# Side-chain replacements in a minibinder for an Actinomycetaceae histidine kinase

The target was a histidine kinase from Actinomycetaceae, possibly a single domain of it.

Target sequence: MAWWTDPDNAATPPVTMDRVAAWLERIGWEYERRRGGDYDEIHTGAGRTQLLIEIPNPRLLSVRGRETYGTGHGPGAQERVAAAATQVNESCWVPSLFALPSQGDATTVATRALVNIEAGANDEQLHDYLGLMTTTTVERFKALRELLGIDDEEEAG

Starting binder sequence: KKRKVIAALKKGPNKPLRLIVFLAPADDPPPQKPEDADKLIIKDFDTEDDALKFFMEVLDKYFPKN

All structures and binding effects described here were predicted by computation, and none was measured.

## 1. L9I

L9, in the binder's first strand, lay against target R112 and shared a backbone hydrogen bond with it. Its replacement by isoleucine was predicted to be neutral, so the starting design remained the template, the best design so far. I9 kept both interactions and also reached target F98. Either aliphatic side chain apparently served here.

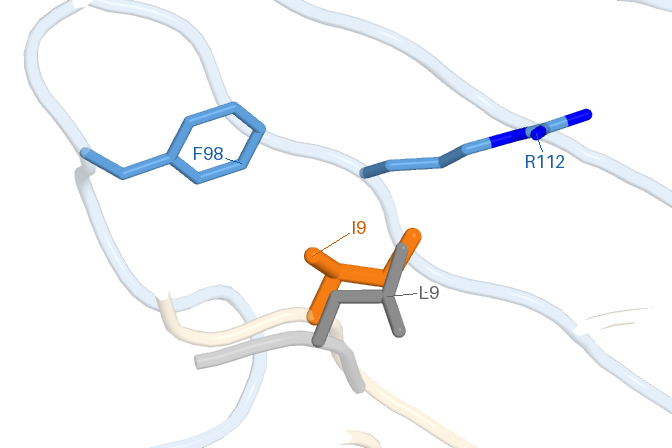
L9I beside target F98 and R112, with the old side chain gray, the new one orange and target residues blue. Here and below, any dashes link polar atoms that lie close in one sampled model; the description keeps to bonds found in a majority of the models.

## 2. Q32N

Binder loop residue Q32 touched target L132 and hydrogen-bonded to R140 and the backbone of V94. Shortening it to asparagine made little computed difference. N32 exchanged these contacts for a backbone hydrogen bond with target W93, suggesting that the loop had more than one acceptable arrangement.

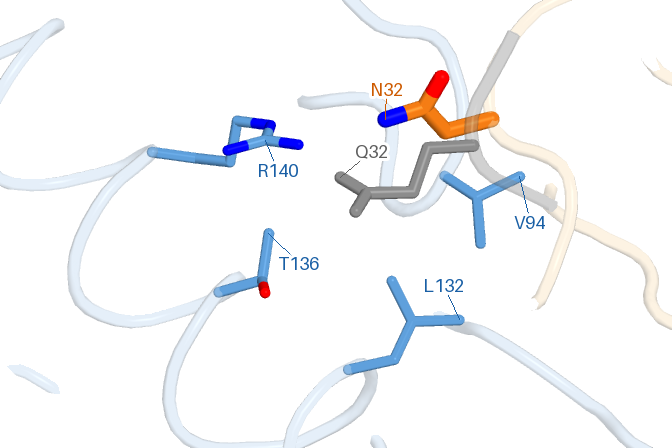
Q32N with target V94, L132, T136 and R140.

## 3. V5I

V5, in the binder's first strand, paired with target N116 through the backbone. The isoleucine variant was about as likely to bind as the template, by the model. I5 preserved the pairing and added contact with N116. Both residues are β-branched and suit strands, which may explain their equivalence.

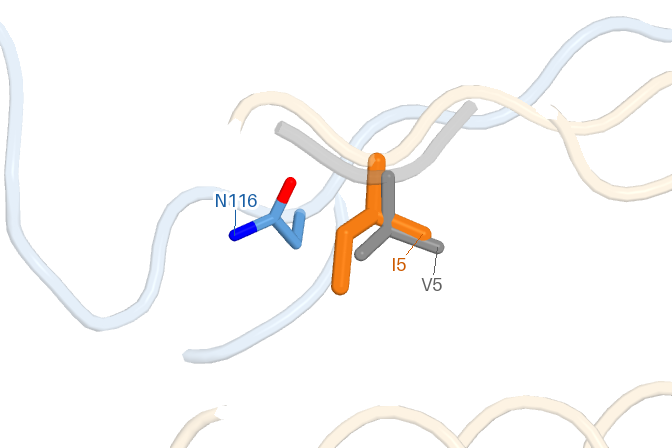
V5I next to target N116.

## 4. M56R

M56, on the binder's helix, rested against target R59. Arginine in its place was computed to be unfavorable, and the complex could no longer be placed with confidence. A positive charge beside R59 would plausibly be repelled where neutral methionine had fitted.

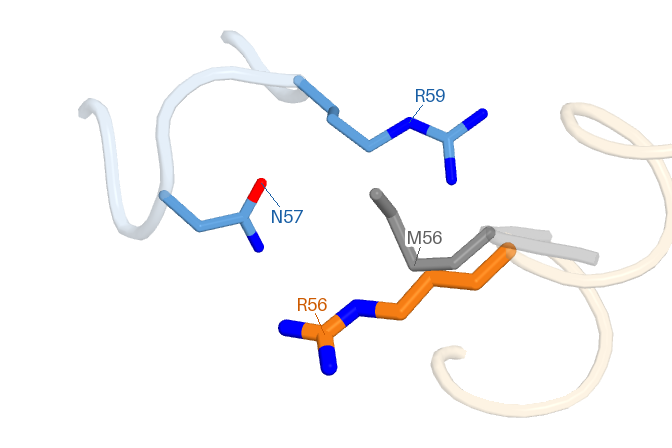
M56R with target N57 and R59.

## 5. K2R

K2, near the binder's amino terminus, had no consistent target partner. Replacement with arginine was predicted to be harmless. R2 only grazed target A119, so the exchange of positive side chains probably lay too far toward the edge to matter.

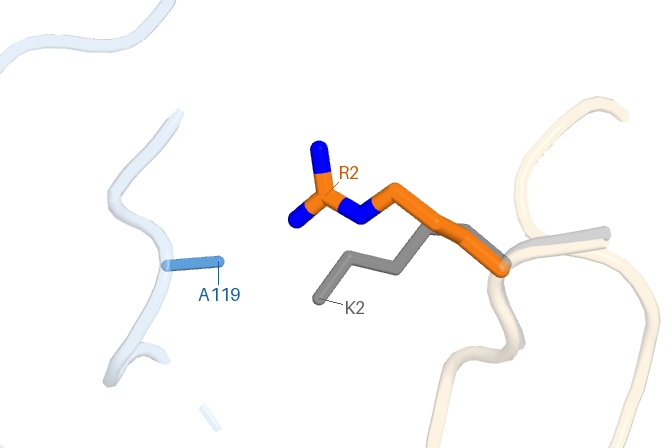
K2R near target A119.

## 6. E48L

E48, on the binder's helix, formed salt bridges with target R64 and R112. The leucine variant underperformed in silico and yielded no reliable binding geometry. Leucine cannot pair with arginine's charge, so the likely cause was the loss of an acidic partner for this basic patch.

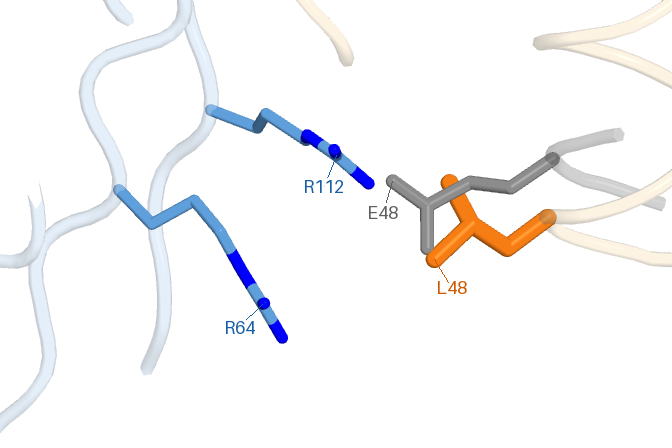
E48L with target R64 and R112.

## 7. Q32S

Serine replaced binder Q32, the loop residue that contacted target V94, L132 and R140. The model judged binding essentially unchanged. S32 only brushed target W93, V94 and L132, suggesting, as asparagine had, that glutamine's reach was dispensable.

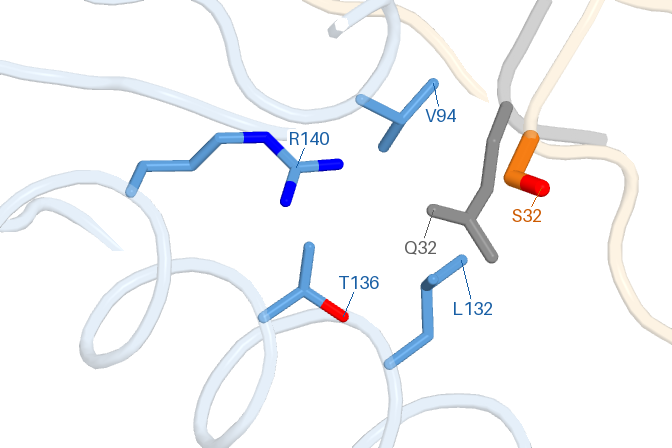
Q32S among target V94, L132, T136 and R140.

## 8. K10E

K10, in the binder's first strand, leaned on target S96. Reversing its charge with glutamate was computed to be neither favorable nor unfavorable. E10 kept the S96 contact, which therefore seemed indifferent to charge. Binder F22 also met target W93, as it had in several other variants without predicted benefit.

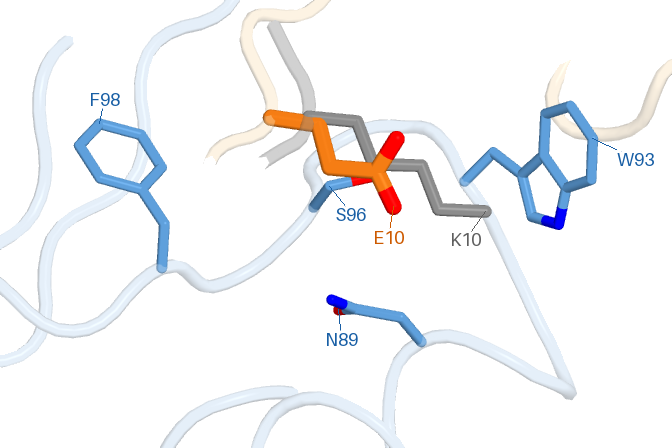
K10E with target N89, W93, S96 and F98.

## 9. L19N

L19, in the binder's second strand, made only marginal contact with target L114. With asparagine there, the binder was less likely to bind, by the model, and its position on the target became uncertain. So slight a contact hardly explained this. A polar amide may instead have disturbed the binder's own hydrophobic core.

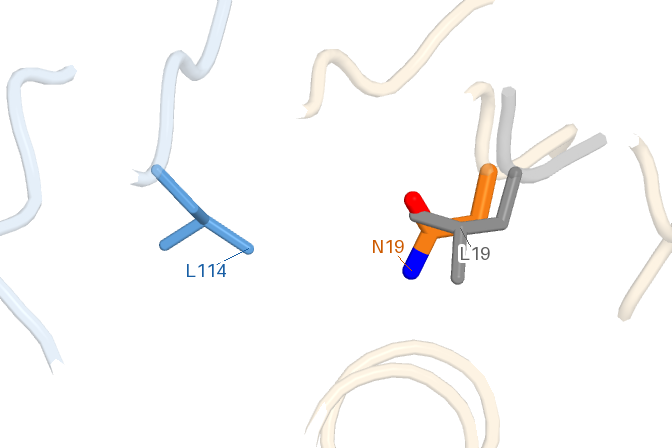
L19N near target L114.

## 10. F63S

F63, in a loop near the binder's carboxyl terminus, skimmed target N116. The serine variant performed on a par with the template in silico. S63 hydrogen-bonded to N116, perhaps making up for whatever the aromatic ring had contributed.

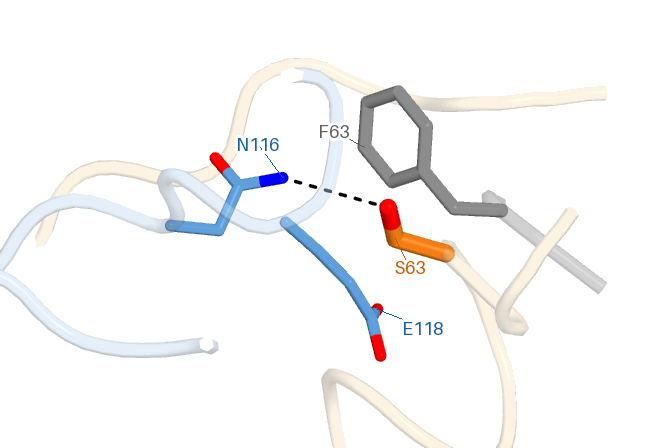
F63S with target N116 and E118.

## 11. E48Y

Tyrosine replaced binder E48, the helix residue salt-bridged to target R64 and R112. This was predicted to be harmful, and no dependable complex emerged. Tyrosine can hydrogen-bond and stack with arginine, but like leucine it is uncharged. Together, the variants pointed to a need for negative charge.

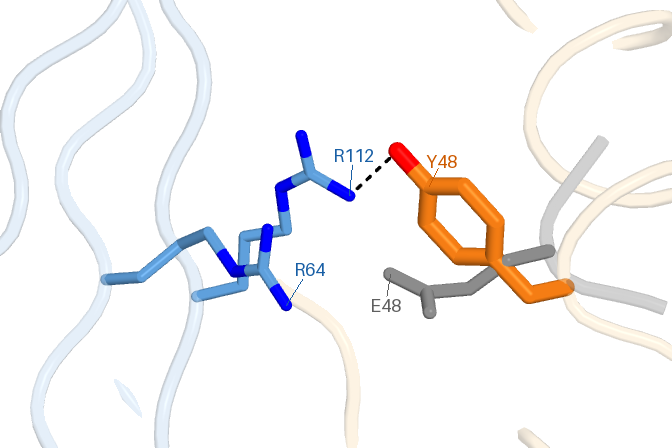
E48Y beside target R64 and R112.

## 12. A7I

A7, midway along the binder's first strand, shared a backbone hydrogen bond with target L114. Isoleucine was computed to be unfavorable here, leaving the binding mode unresolved. Although it suits strands, its branched side chain may have been too large to let the two backbones meet.

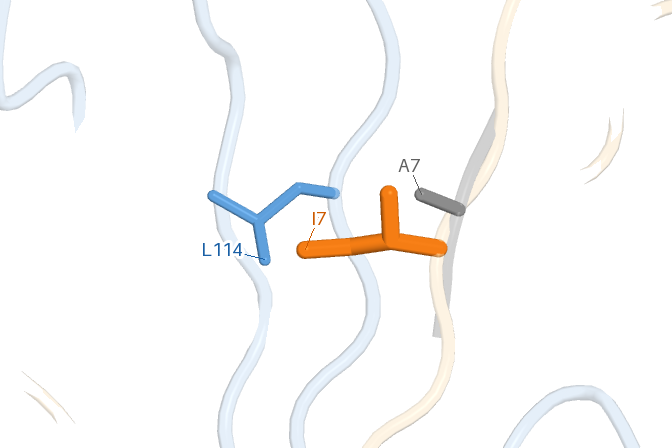
A7I next to target L114.

## 13. K4H

K4, early in the binder's first strand, made only glancing contact with target Y129. The histidine variant outperformed the template in silico by a wide margin and became the new template. H4 lay against target W4 and Y129 and hydrogen-bonded to the latter. Binder I6 also reached Y129, while binder P30 left target L132. A compact ring with polar nitrogens probably complemented tyrosine better than flexible lysine had.

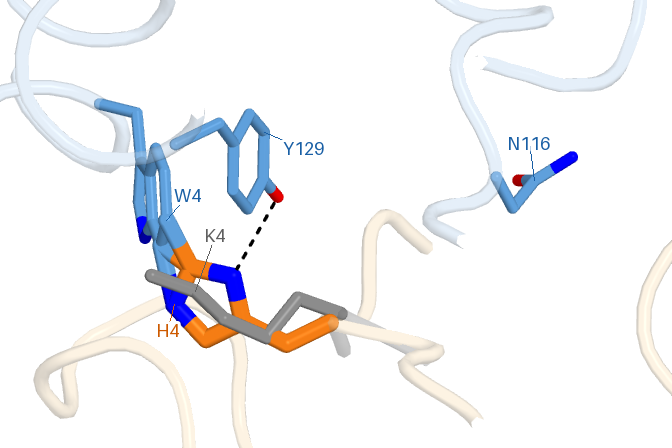
K4H with target W4, N116 and Y129.

## 14. M56A

In the new template, binder helix residue M56 touched both R59 and L60 of the target. Trimming it to alanine was predicted to be harmful. A56 scarcely reached R59, and target L60 lost contact with both this position and binder L52. With the arginine variant in mind, the site appeared to need bulk without positive charge.

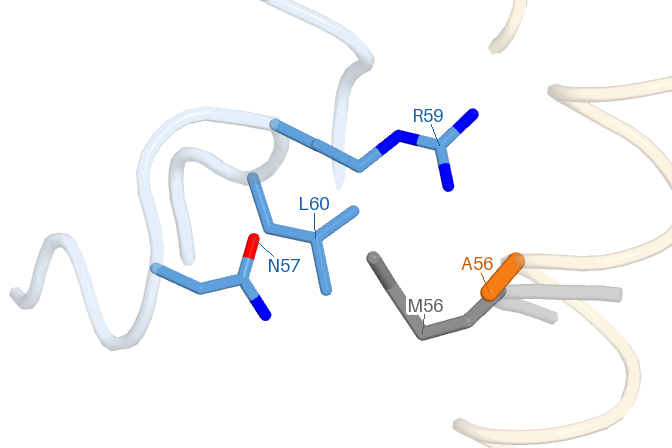
M56A with target N57, R59 and L60.

## 15. Q32F

Binder Q32, whose loop position now offered contact only with target L132, was replaced by phenylalanine. The variant underperformed in silico. F32 nestled against target V94, L132 and M133, but binder I6 lost target Y129 and binder L52 lost target L60. Since smaller residues had been tolerated in the earlier template, the ring may have won its local contacts by shifting the rest of the binder.

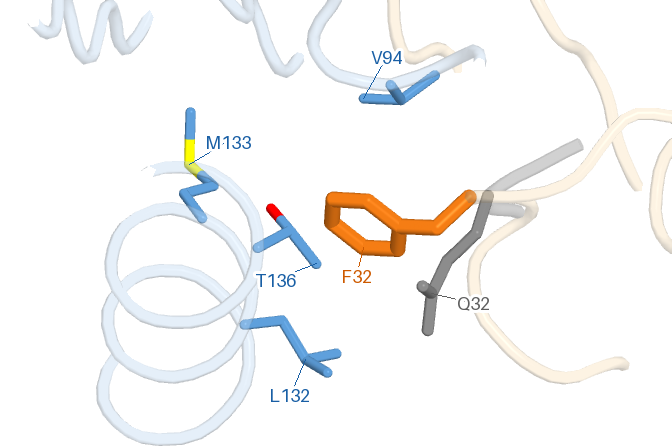
Q32F among target V94, L132, M133 and T136.

## 16. K11N

K11, in the binder's first strand, lay against target F98. Asparagine made the design far more likely to bind, by the model, and was carried forward with H4 in the template. N11 retained F98 and hydrogen-bonded to the backbone of target A99. Binder L17, Q32 and L52 gained contacts with target F98, V94 and L114, respectively, although binder E48 lost its salt bridge to target R64. The short amide probably anchored this end of the strand more precisely than lysine could.

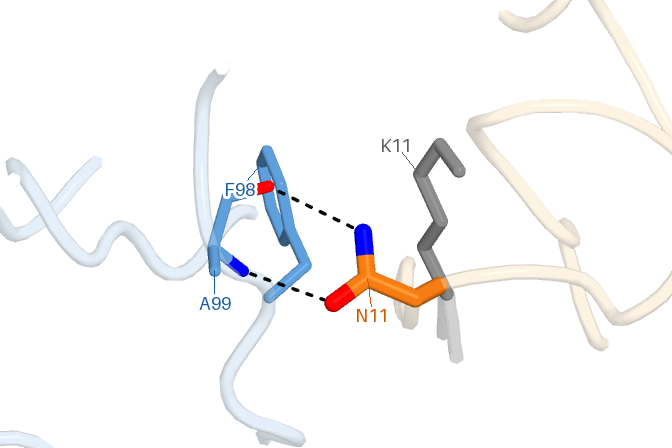
K11N with target F98 and A99.

## 17. M56F

Phenylalanine replaced binder M56, the helix residue covering target R59 and L60. The computed effect was negligible, and the template kept methionine. F56 preserved both contacts and added target N57, consistent with a site that accepted large nonpolar residues. Binder E48 regained target R64, but binder K65 approached the like-charged target R59, possibly offsetting any benefit.

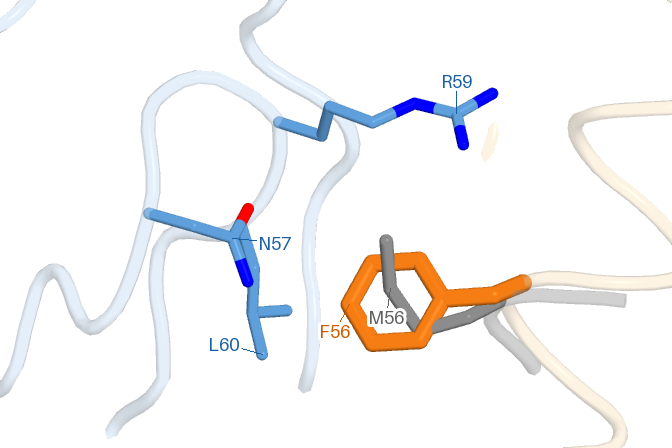
M56F with target N57, R59 and L60.

## The final design

The best design combined K4H and K11N. It far outperformed the starting binder in silico, and its interface was predicted with confidence.

Final binder sequence: KKRHVIAALKNGPNKPLRLIVFLAPADDPPPQKPEDADKLIIKDFDTEDDALKFFMEVLDKYFPKN

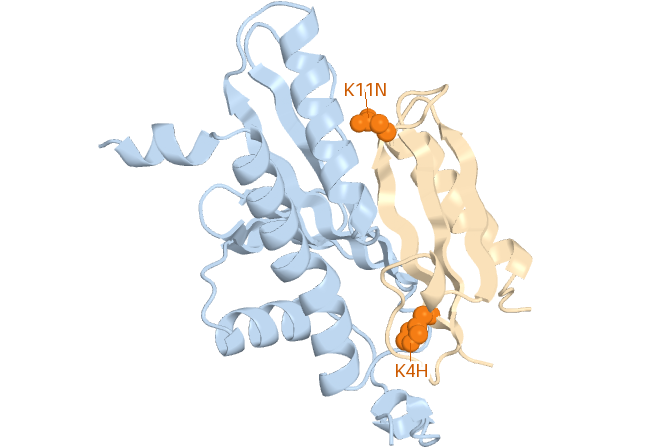
The whole final complex, with the target pale blue, the binder pale orange and the side chains that differ from the start as orange spheres.

## What the predictions favored for this target

The modelled interface rested on strand pairing, with binder V5, A7 and L9 hydrogen-bonded to the backbone of target N116, L114 and R112. Valine or isoleucine suited position 5, and leucine or isoleucine position 9, whereas position 7 favored small alanine over isoleucine. The large predicted gains came on either side of this segment, from histidine at 4 against target Y129 and asparagine at 11 beside target F98 and A99.

On the binder's helix, the predictions favored glutamate at 48, where the salt bridge to target R112 persisted even when that to R64 did not. Position 56 called for a large nonpolar residue, methionine or phenylalanine, over target R59 and L60. Binder L52 and F55 covered target L60 and L114, binder I20, F22 and P34 met target W93, and binder D60 paired with target R59, though none of these was varied.

Binder positions 2, 10 and 63 tolerated the replacements tried, and 32 accepted smaller polar residues. The predictions argued against removing the charge at 48, placing arginine or alanine at 56, putting a polar residue such as asparagine at 19, and adding bulk at 7 or 32.